A tryptophan sat in the middle of this binding site, on a strand that offered its backbone for pairing, with helices alongside. It belonged to the target, an RNase H type-1 domain-containing protein from Araneus ventricosus.

Target sequence: MDSDPNGRFKKIFTDGSKLNGRVGSDVVCLNEDRDMIWKLEIRLNDEASVFIAEAVAIQMAVEKVGPTKEKIVIFSDSKSVLMALESNKNHLEVIMKLRKILLVNPQIKLNWVRAHIGIYGNELADLSAKNATTK

The starting design, a minibinder of 72 residues: MKNLKSDLSIGLTLEFGKDGKPKLYPSVMLEIFDPDNEVVLVIDVFGETEEEADKWFEIFLKLAEKILKEFN

Structure prediction before any mutation:
């Protein structure tokens, strides 16, 4: 299924964080104009790791979009979660569930951004994603 | 012509092969679009290595700058 005329992906950004002992998962979906279409926030158990928070954020994103034919890219700050998804040695429930969902939804791409540059006319935009700053 | 914009990124993309196994690929994506966000060009490549993807990233950066200079 291809939307060649536009070629654009719906972009979803996920974040798992731990601040002052509180753990949360956040998901933001932006349209082509970078306006927020929706967001999800959830507080996790204080004992949850940042790794789990990021994996849960991705899970929330995939479950929110559901079975759609729309091209979607989910951007994650966690290289570790993507590596766990690739590994056949990781048997955590959230990772195994994510693998199953992603396998049957090939229109959803999961990406870890090492570096990003936006250029608007002759002006450079600020770098919006940071590689490995939360590892 | 008219205020074209670009987004260029490099990283890793998770994809499933024909065998159903997931794999991380070094990837670079360039999008060029107009102020109405209509896409003019999309280039998405996978590198065999991160070093190869770095080369694509540098090439696409120069390409984006040249396109914007010529059409803006």
């Amino acid at each position: 299924m291809d939307s060649d005329p536009n070629g654009r992906f719906k972009k979803i950004f996920t974040d798992g964080s731990k601040l002052n002992g509180r753990v949360g998962s956040d998901v933001v979906c932006l349209n082509e104009d970078r306006d927020m279409i929706w967001k999800l926030e959830i507080r996790l158990n204080d004992e949850a790791s940042v790794f789990i928070a990021e994996a849960v954020a991705i899970q929330m994103a995939v479950e929110k979009v559901g079975p759609t034919k729309e091209k979607i890219v989910i951007f994650s700050d966690s290289k570790s979660v993507l590596m766990a998804l690739e590994s056949n040695k990781n048997h955590l429930e959230v990772i195994m569930k994510l693998r199953k969902i992603l396998l049957v939804n090939p229109q959803i791409k999961l990406n870890w951004v090492r570096a990003h540059i936006g250029i608007y006319g002759n002006e450079l935009a600020d770098l919006s994603a940071k590689n490995a700053t939360t590892k | 012509m008219k205020n074209l914009k670009s987004d260029l990124s490099i990283g890793l993309t998770l994809e499933f092969g024909k065998d159903g196994k997931p794999k991380l690929y070094p990837s670079v994506m360039l999008e060029i679009f107009d102020p109405d966000n209509e896409v003019v060009l999309v280039i998405d490549v996978f590198g065999e290595t991160e070093e190869e993807a770095d080369k694509w990233f540098e090439i696409f950066l120069k390409l984006a700058e040249k396109i914007l200079k010529e059409f803006n």

Every structure and outcome here was computed, and none was measured at the bench.

The binder's first two strands paired with the target's backbone from Leu110 to Ile119, placing binder Leu12 against that tryptophan, Trp112. All edits were made in the binder, and each variant was compared with its parent, the best design up to that point.

## Variant 1

Lysine 23 to arginine, leucine 24 to methionine and asparagine 72 to aspartate left the predicted stability of the complex about the same. Binder Met24 covered target Leu82, Met83 and Glu86 as leucine had, which suggested that either nonpolar side chain could serve. The other two positions had only grazed the target. The parent stayed.

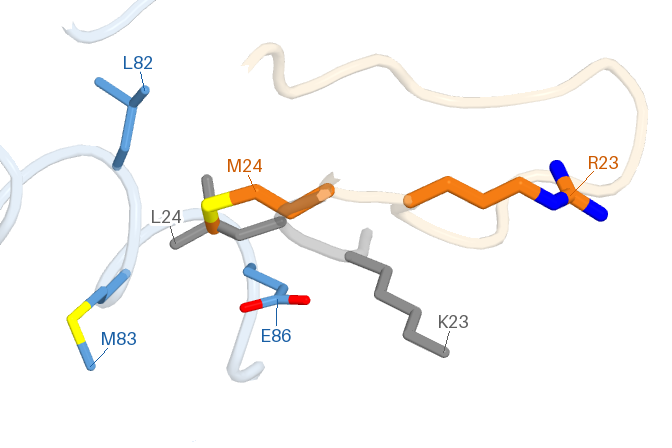
Leucine 24 to methionine and lysine 23 to arginine, with old side chains in gray, new ones in orange, and target Leu82, Met83 and Glu86 in blue. Here and below, any dashes link polar atoms that lie close in one sampled model; some don't hold up in repeat predictions, and the text doesn't count them.

## Variant 2

Serine 6 to alanine was predicted to stabilize the complex. On the binder's first strand, alanine kept serine's backbone hydrogen bond with target Ile119 and also packed against that residue. Shedding a hydroxyl beside a nonpolar neighbour may have helped, as may a new hydrogen bond from binder Asp7 to target Tyr120. This variant became the parent.

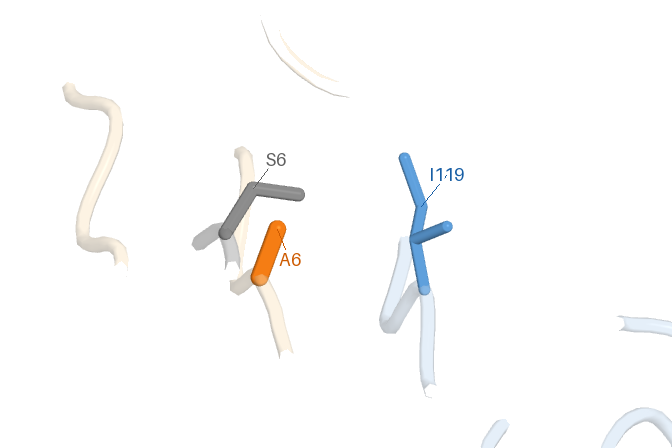
Serine 6 to alanine, with target Ile119.

## Variant 3

Phenylalanine 16 to tyrosine, leucine 24 to histidine and serine 27 to glycine brought a large predicted destabilization. Binder Tyr16 preserved the old ring's packing. However, binder His24, hydrogen-bonded to target Glu86, let go of Leu82 and Met83, and binder Gly27 lost serine's hydrogen bond to target Asn111. Either loss could have contributed.

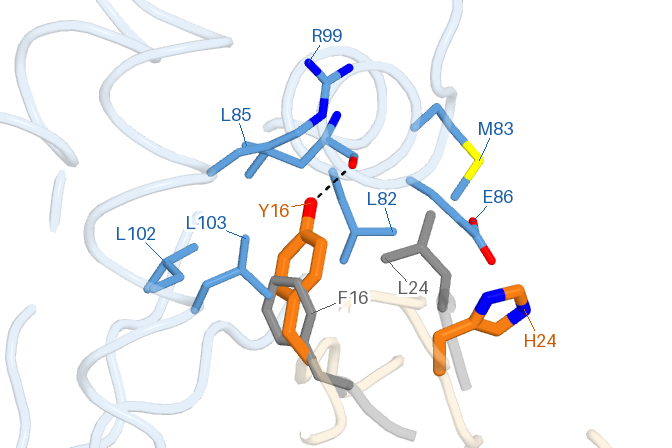
Phenylalanine 16 to tyrosine and leucine 24 to histidine, with target Leu82, Met83, Glu86, Arg99, Leu102 and Leu103.

## Variant 4

Glutamate 65 to lysine made little difference to predicted stability. From the binder's helix, lysine reached target Leu124, where glutamate had made no lasting contact. An added contact did not guarantee a gain, and the edit was dropped.

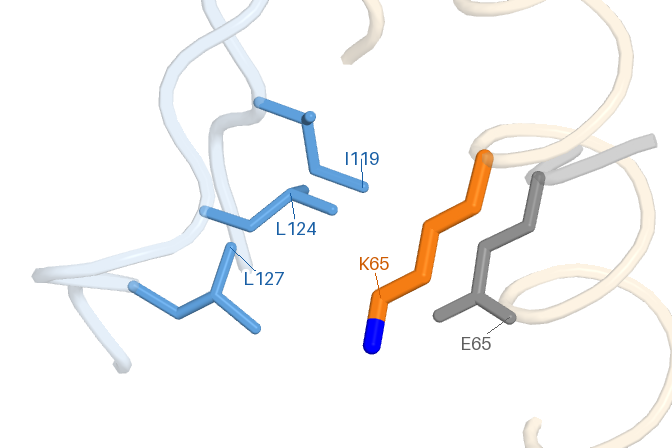
Glutamate 65 to lysine, with target Ile119, Leu124 and Leu127.

## Variant 5

Changing proline 22, glutamate 38 and valine 39 each to tyrosine was predicted to destabilize the complex. Binder Tyr22 hydrogen-bonded to the backbone of target Arg99 but gave up proline's packing on Glu86. In the binder's loop, Tyr38 lost target Asp33, and Tyr39 lost valine's hold on target Arg8, Asp33 and Arg34. Perhaps the rings were too bulky.

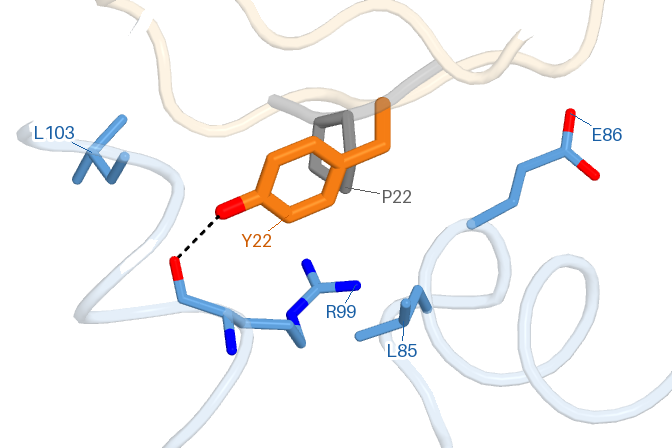
Proline 22 to tyrosine, with target Leu85, Glu86, Arg99 and Leu103.

## Variant 6

With leucine 14 to aspartate, proline 22 to alanine and alanine 64 to proline, the modelled complex was greatly destabilized. Binder Asp14 still paired with target Leu110 but lost leucine's packing on Leu85 and Glu86, which binder Ala22 only brushed. Binder Pro64 rested on target Ile119. A charge in a largely nonpolar patch and a proline within a helix were both plausible causes.

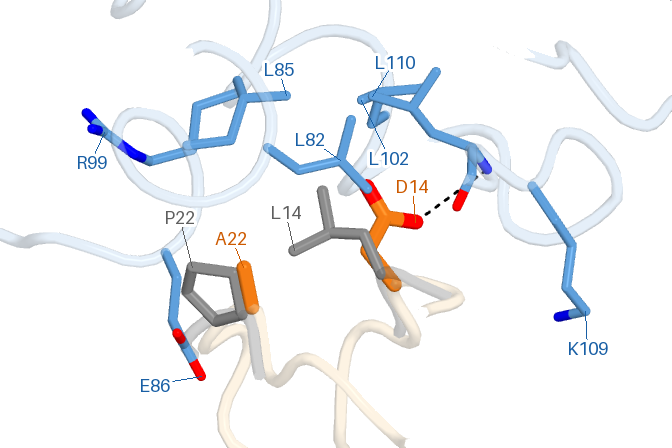
Leucine 14 to aspartate and proline 22 to alanine, with target Leu85, Glu86, Arg99 and Leu110.

## Variant 7

Leucine 8 to lysine destabilized the predicted complex. Lysine kept the backbone pairing with target Ile117 and even packed on it, but binder Ala6 and Asp7 lost their hydrogen bonds to target Ile119 and Tyr120. The charged side chain seemed to unsettle the neighbouring stretch of strand.

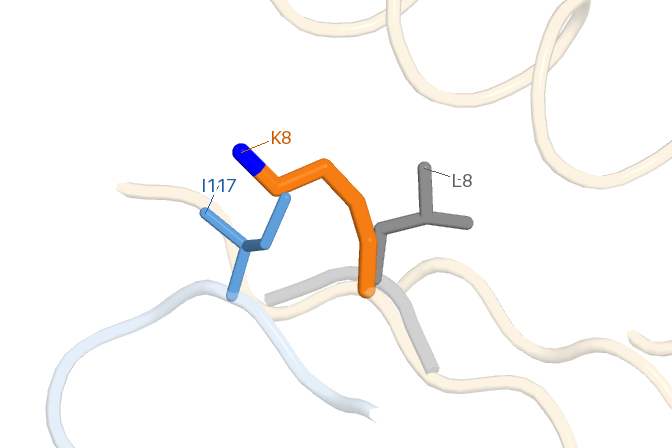
Leucine 8 to lysine, with target Ile117.

## Variant 8

Lysine 5 to methionine was predicted to be roughly neutral. Both long side chains lay against target Tyr120, so the charge appeared dispensable. The parent was retained.

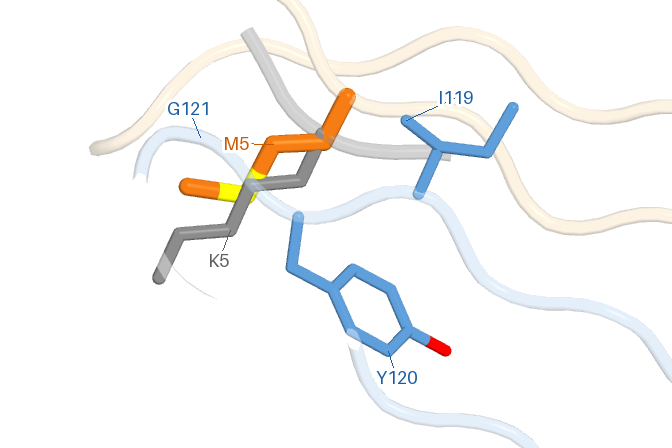
Lysine 5 to methionine, with target Ile119, Tyr120 and Gly121.

## Variant 9

Alanine 6 to arginine, glutamate 31 to phenylalanine and glutamate 38 to threonine were predicted to destabilize the complex severely. The binder could no longer be placed reliably, so its new contacts were unknown. In the parent, Ala6 had packed on target Ile119, Glu31 had formed salt bridges with target Lys11 and Arg34, and Glu38 had touched target Asp33. Crowding and lost charge pairing were possible explanations.

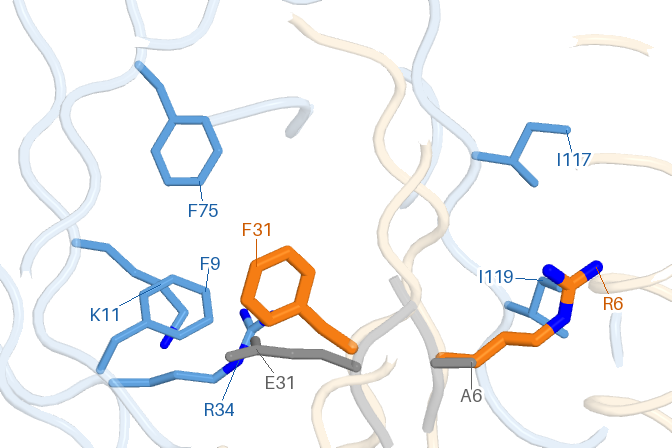
Alanine 6 to arginine and glutamate 31 to phenylalanine, laid onto the parent's pose, with target Lys11, Arg34 and Ile119.

## Variant 10

After phenylalanine 33 to tyrosine, computed stability hardly moved. The ring, on the binder's third strand, stayed against target Arg34 but left Tyr120, apparently at little cost. The parent kept its phenylalanine.

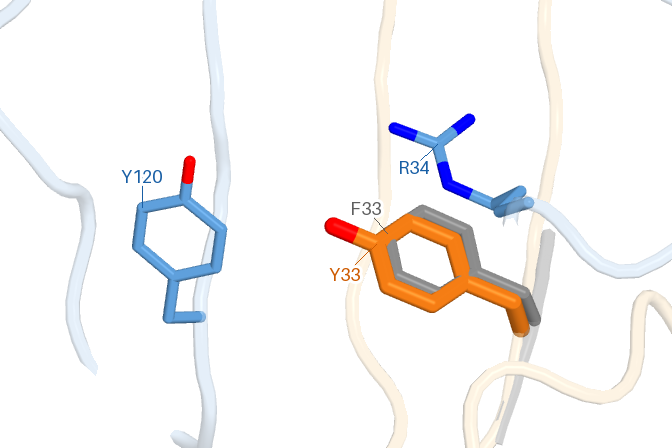
Phenylalanine 33 to tyrosine, with target Arg34 and Tyr120.

## Variant 11

Serine 9 to aspartate, phenylalanine 46 to leucine and glycine 47 to alanine together stabilized the predicted complex. Where serine had simply rested on target His116, binder Asp9 hydrogen-bonded to it, as suits a carboxylate, and packed on target Val113. Positions 46 and 47, on the binder's fourth strand, had no lasting target contact before or after, but might have affected the fold. No single edit could be credited, and all three passed into the new parent.

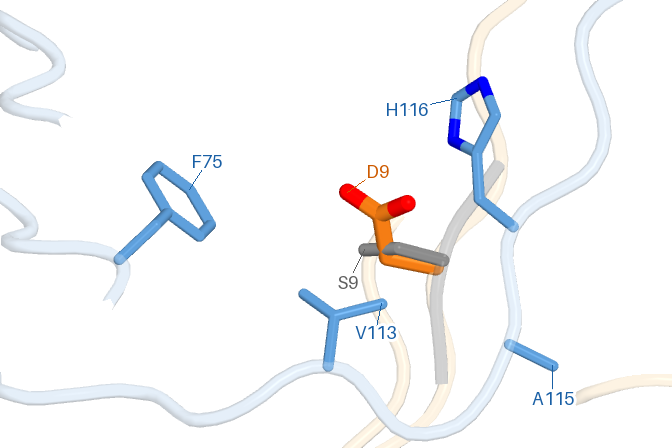
Serine 9 to aspartate, with target Phe75, Val113, Ala115 and His116.

## Variant 12

Leucine 12 to histidine, phenylalanine 16 to methionine and asparagine 37 to histidine were predicted to destabilize the complex. Binder His12 kept its backbone hydrogen bonds but no longer packed on target Trp112. Binder Met16 lost target Arg99, and binder His37 lost target Arg34. Strand pairing apparently could not make up for the thinner packing.

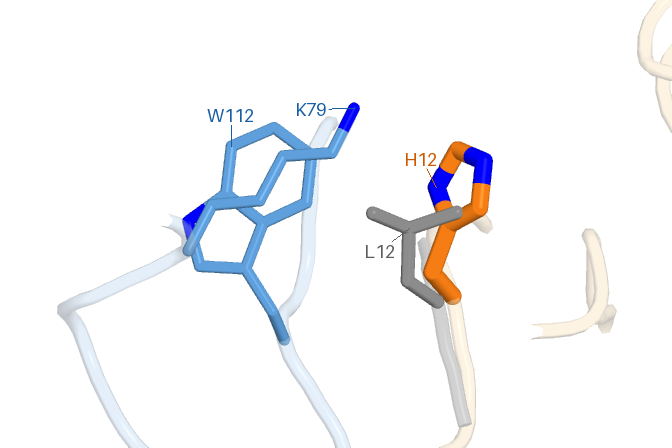
Leucine 12 to histidine, with target Lys79 and Trp112.

## Variant 13

Alanine 6 to serine, a reversal, left predicted stability essentially unchanged. Both residues made the backbone hydrogen bond with target Ile119, and in this parent alanine no longer packed on it. That might explain why its earlier advantage did not recur. Alanine stayed.

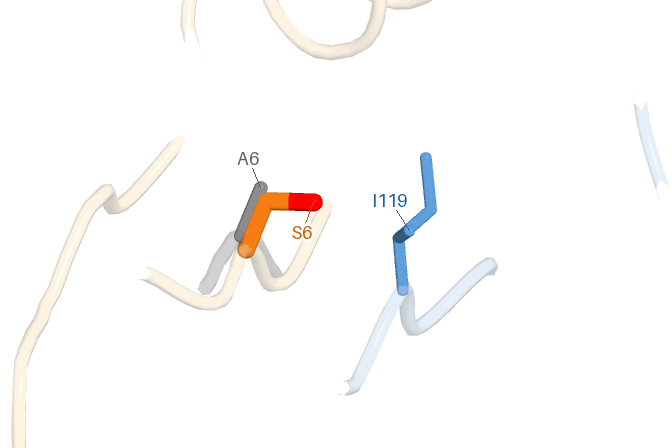
Alanine 6 to serine, with target Ile119.

## Variant 14

Glutamate 15 to methionine neither clearly stabilized nor destabilized the modelled complex. Methionine gave up both the packing and the salt bridge with target Lys109. Such charge pairs compete with water, and this one may have been worth little. The edit was not kept.

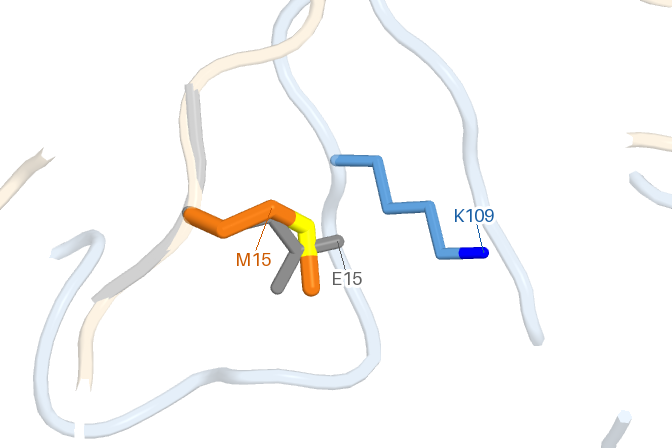
Glutamate 15 to methionine, with target Lys109.

## Variant 15

For leucine 12 to alanine, leucine 24 to asparagine and phenylalanine 33 to tyrosine, the prediction was a destabilized complex. Binder Ala12 lost the packing on target Lys79 and Trp112. Binder Asn24 added hydrogen bonds to target Leu82 and Glu86 but lost Met83. Since the edit at position 33 had been neutral in an earlier parent, the missing leucines were the likelier cause.

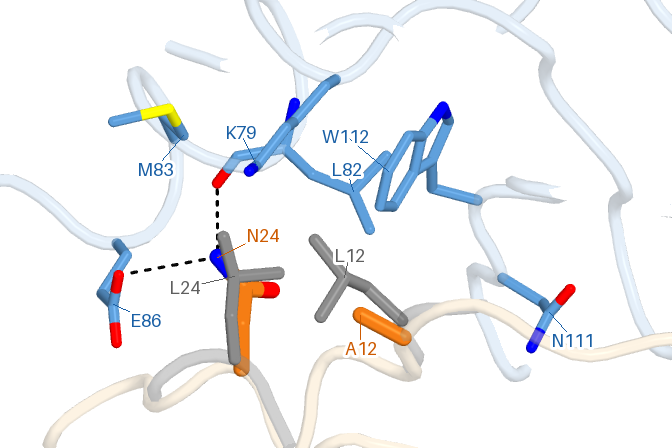
Leucine 12 to alanine and leucine 24 to asparagine, with target Lys79, Leu82, Met83, Glu86 and Trp112.

## Variant 16

Leucine 8 to isoleucine, leucine 12 to isoleucine and proline 22 to aspartate destabilized the computed complex. Binder Ile8 kept its pairing with target Ile117, and binder Asp22 traded packing on target Glu86 for a salt bridge with Arg99. Binder Ile12, though still nonpolar, stopped packing on target Trp112. Its shape may have mattered, but that edit was not tested alone.

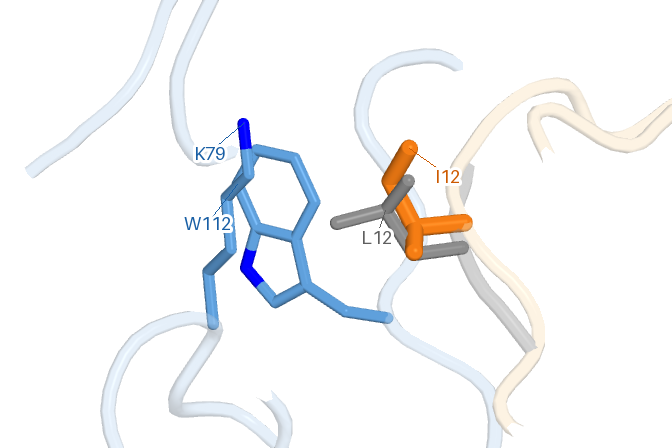
Leucine 12 to isoleucine, with target Lys79 and Trp112.

## The design and the site

The best design overall was variant 11, carrying serine 6 to alanine, serine 9 to aspartate, phenylalanine 46 to leucine and glycine 47 to alanine. It was predicted to form a more stable complex than the start, with a confidently modelled interface.

Final sequence: MKNLKADLDIGLTLEFGKDGKPKLYPSVMLEIFDPDNEVVLVIDVLAETEEEADKWFEIFLKLAEKILKEFN

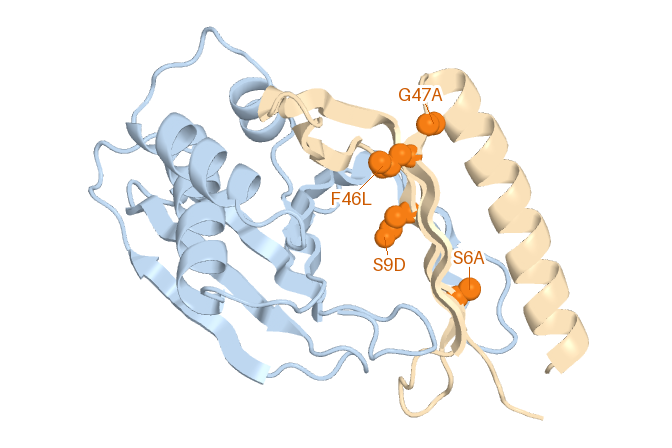
The whole final complex, with the target in pale blue, the binder in pale orange, and side chains that differ from the start as orange spheres.

So what did this target want? The predictions favored backbone pairing through binder positions 6, 8, 10, 12 and 14, supported by nonpolar packing. Of the residues tried at binder position 12, only leucine packed on target Trp112. Binder Leu14, Phe16, Pro22 and Leu24 covered the target's helices, with methionine tolerated at 24. Elsewhere, the favored binders had a small residue at 6, aspartate at 9 facing target His116, and glutamate at 31 facing target Lys11 and Arg34. Binder positions 5, 15, 33 and 65 tolerated the single edits tried.

The predictions disfavored lysine at binder position 8. Less certainly, because the edits came in groups, they argued against arginine at 6, polar residues at 14 or 24, bulky rings in the loop from 37 to 39, and proline in the helix. Variants that traded the packing around the target's tryptophan and helices for new polar contacts were consistently predicted to form less stable complexes.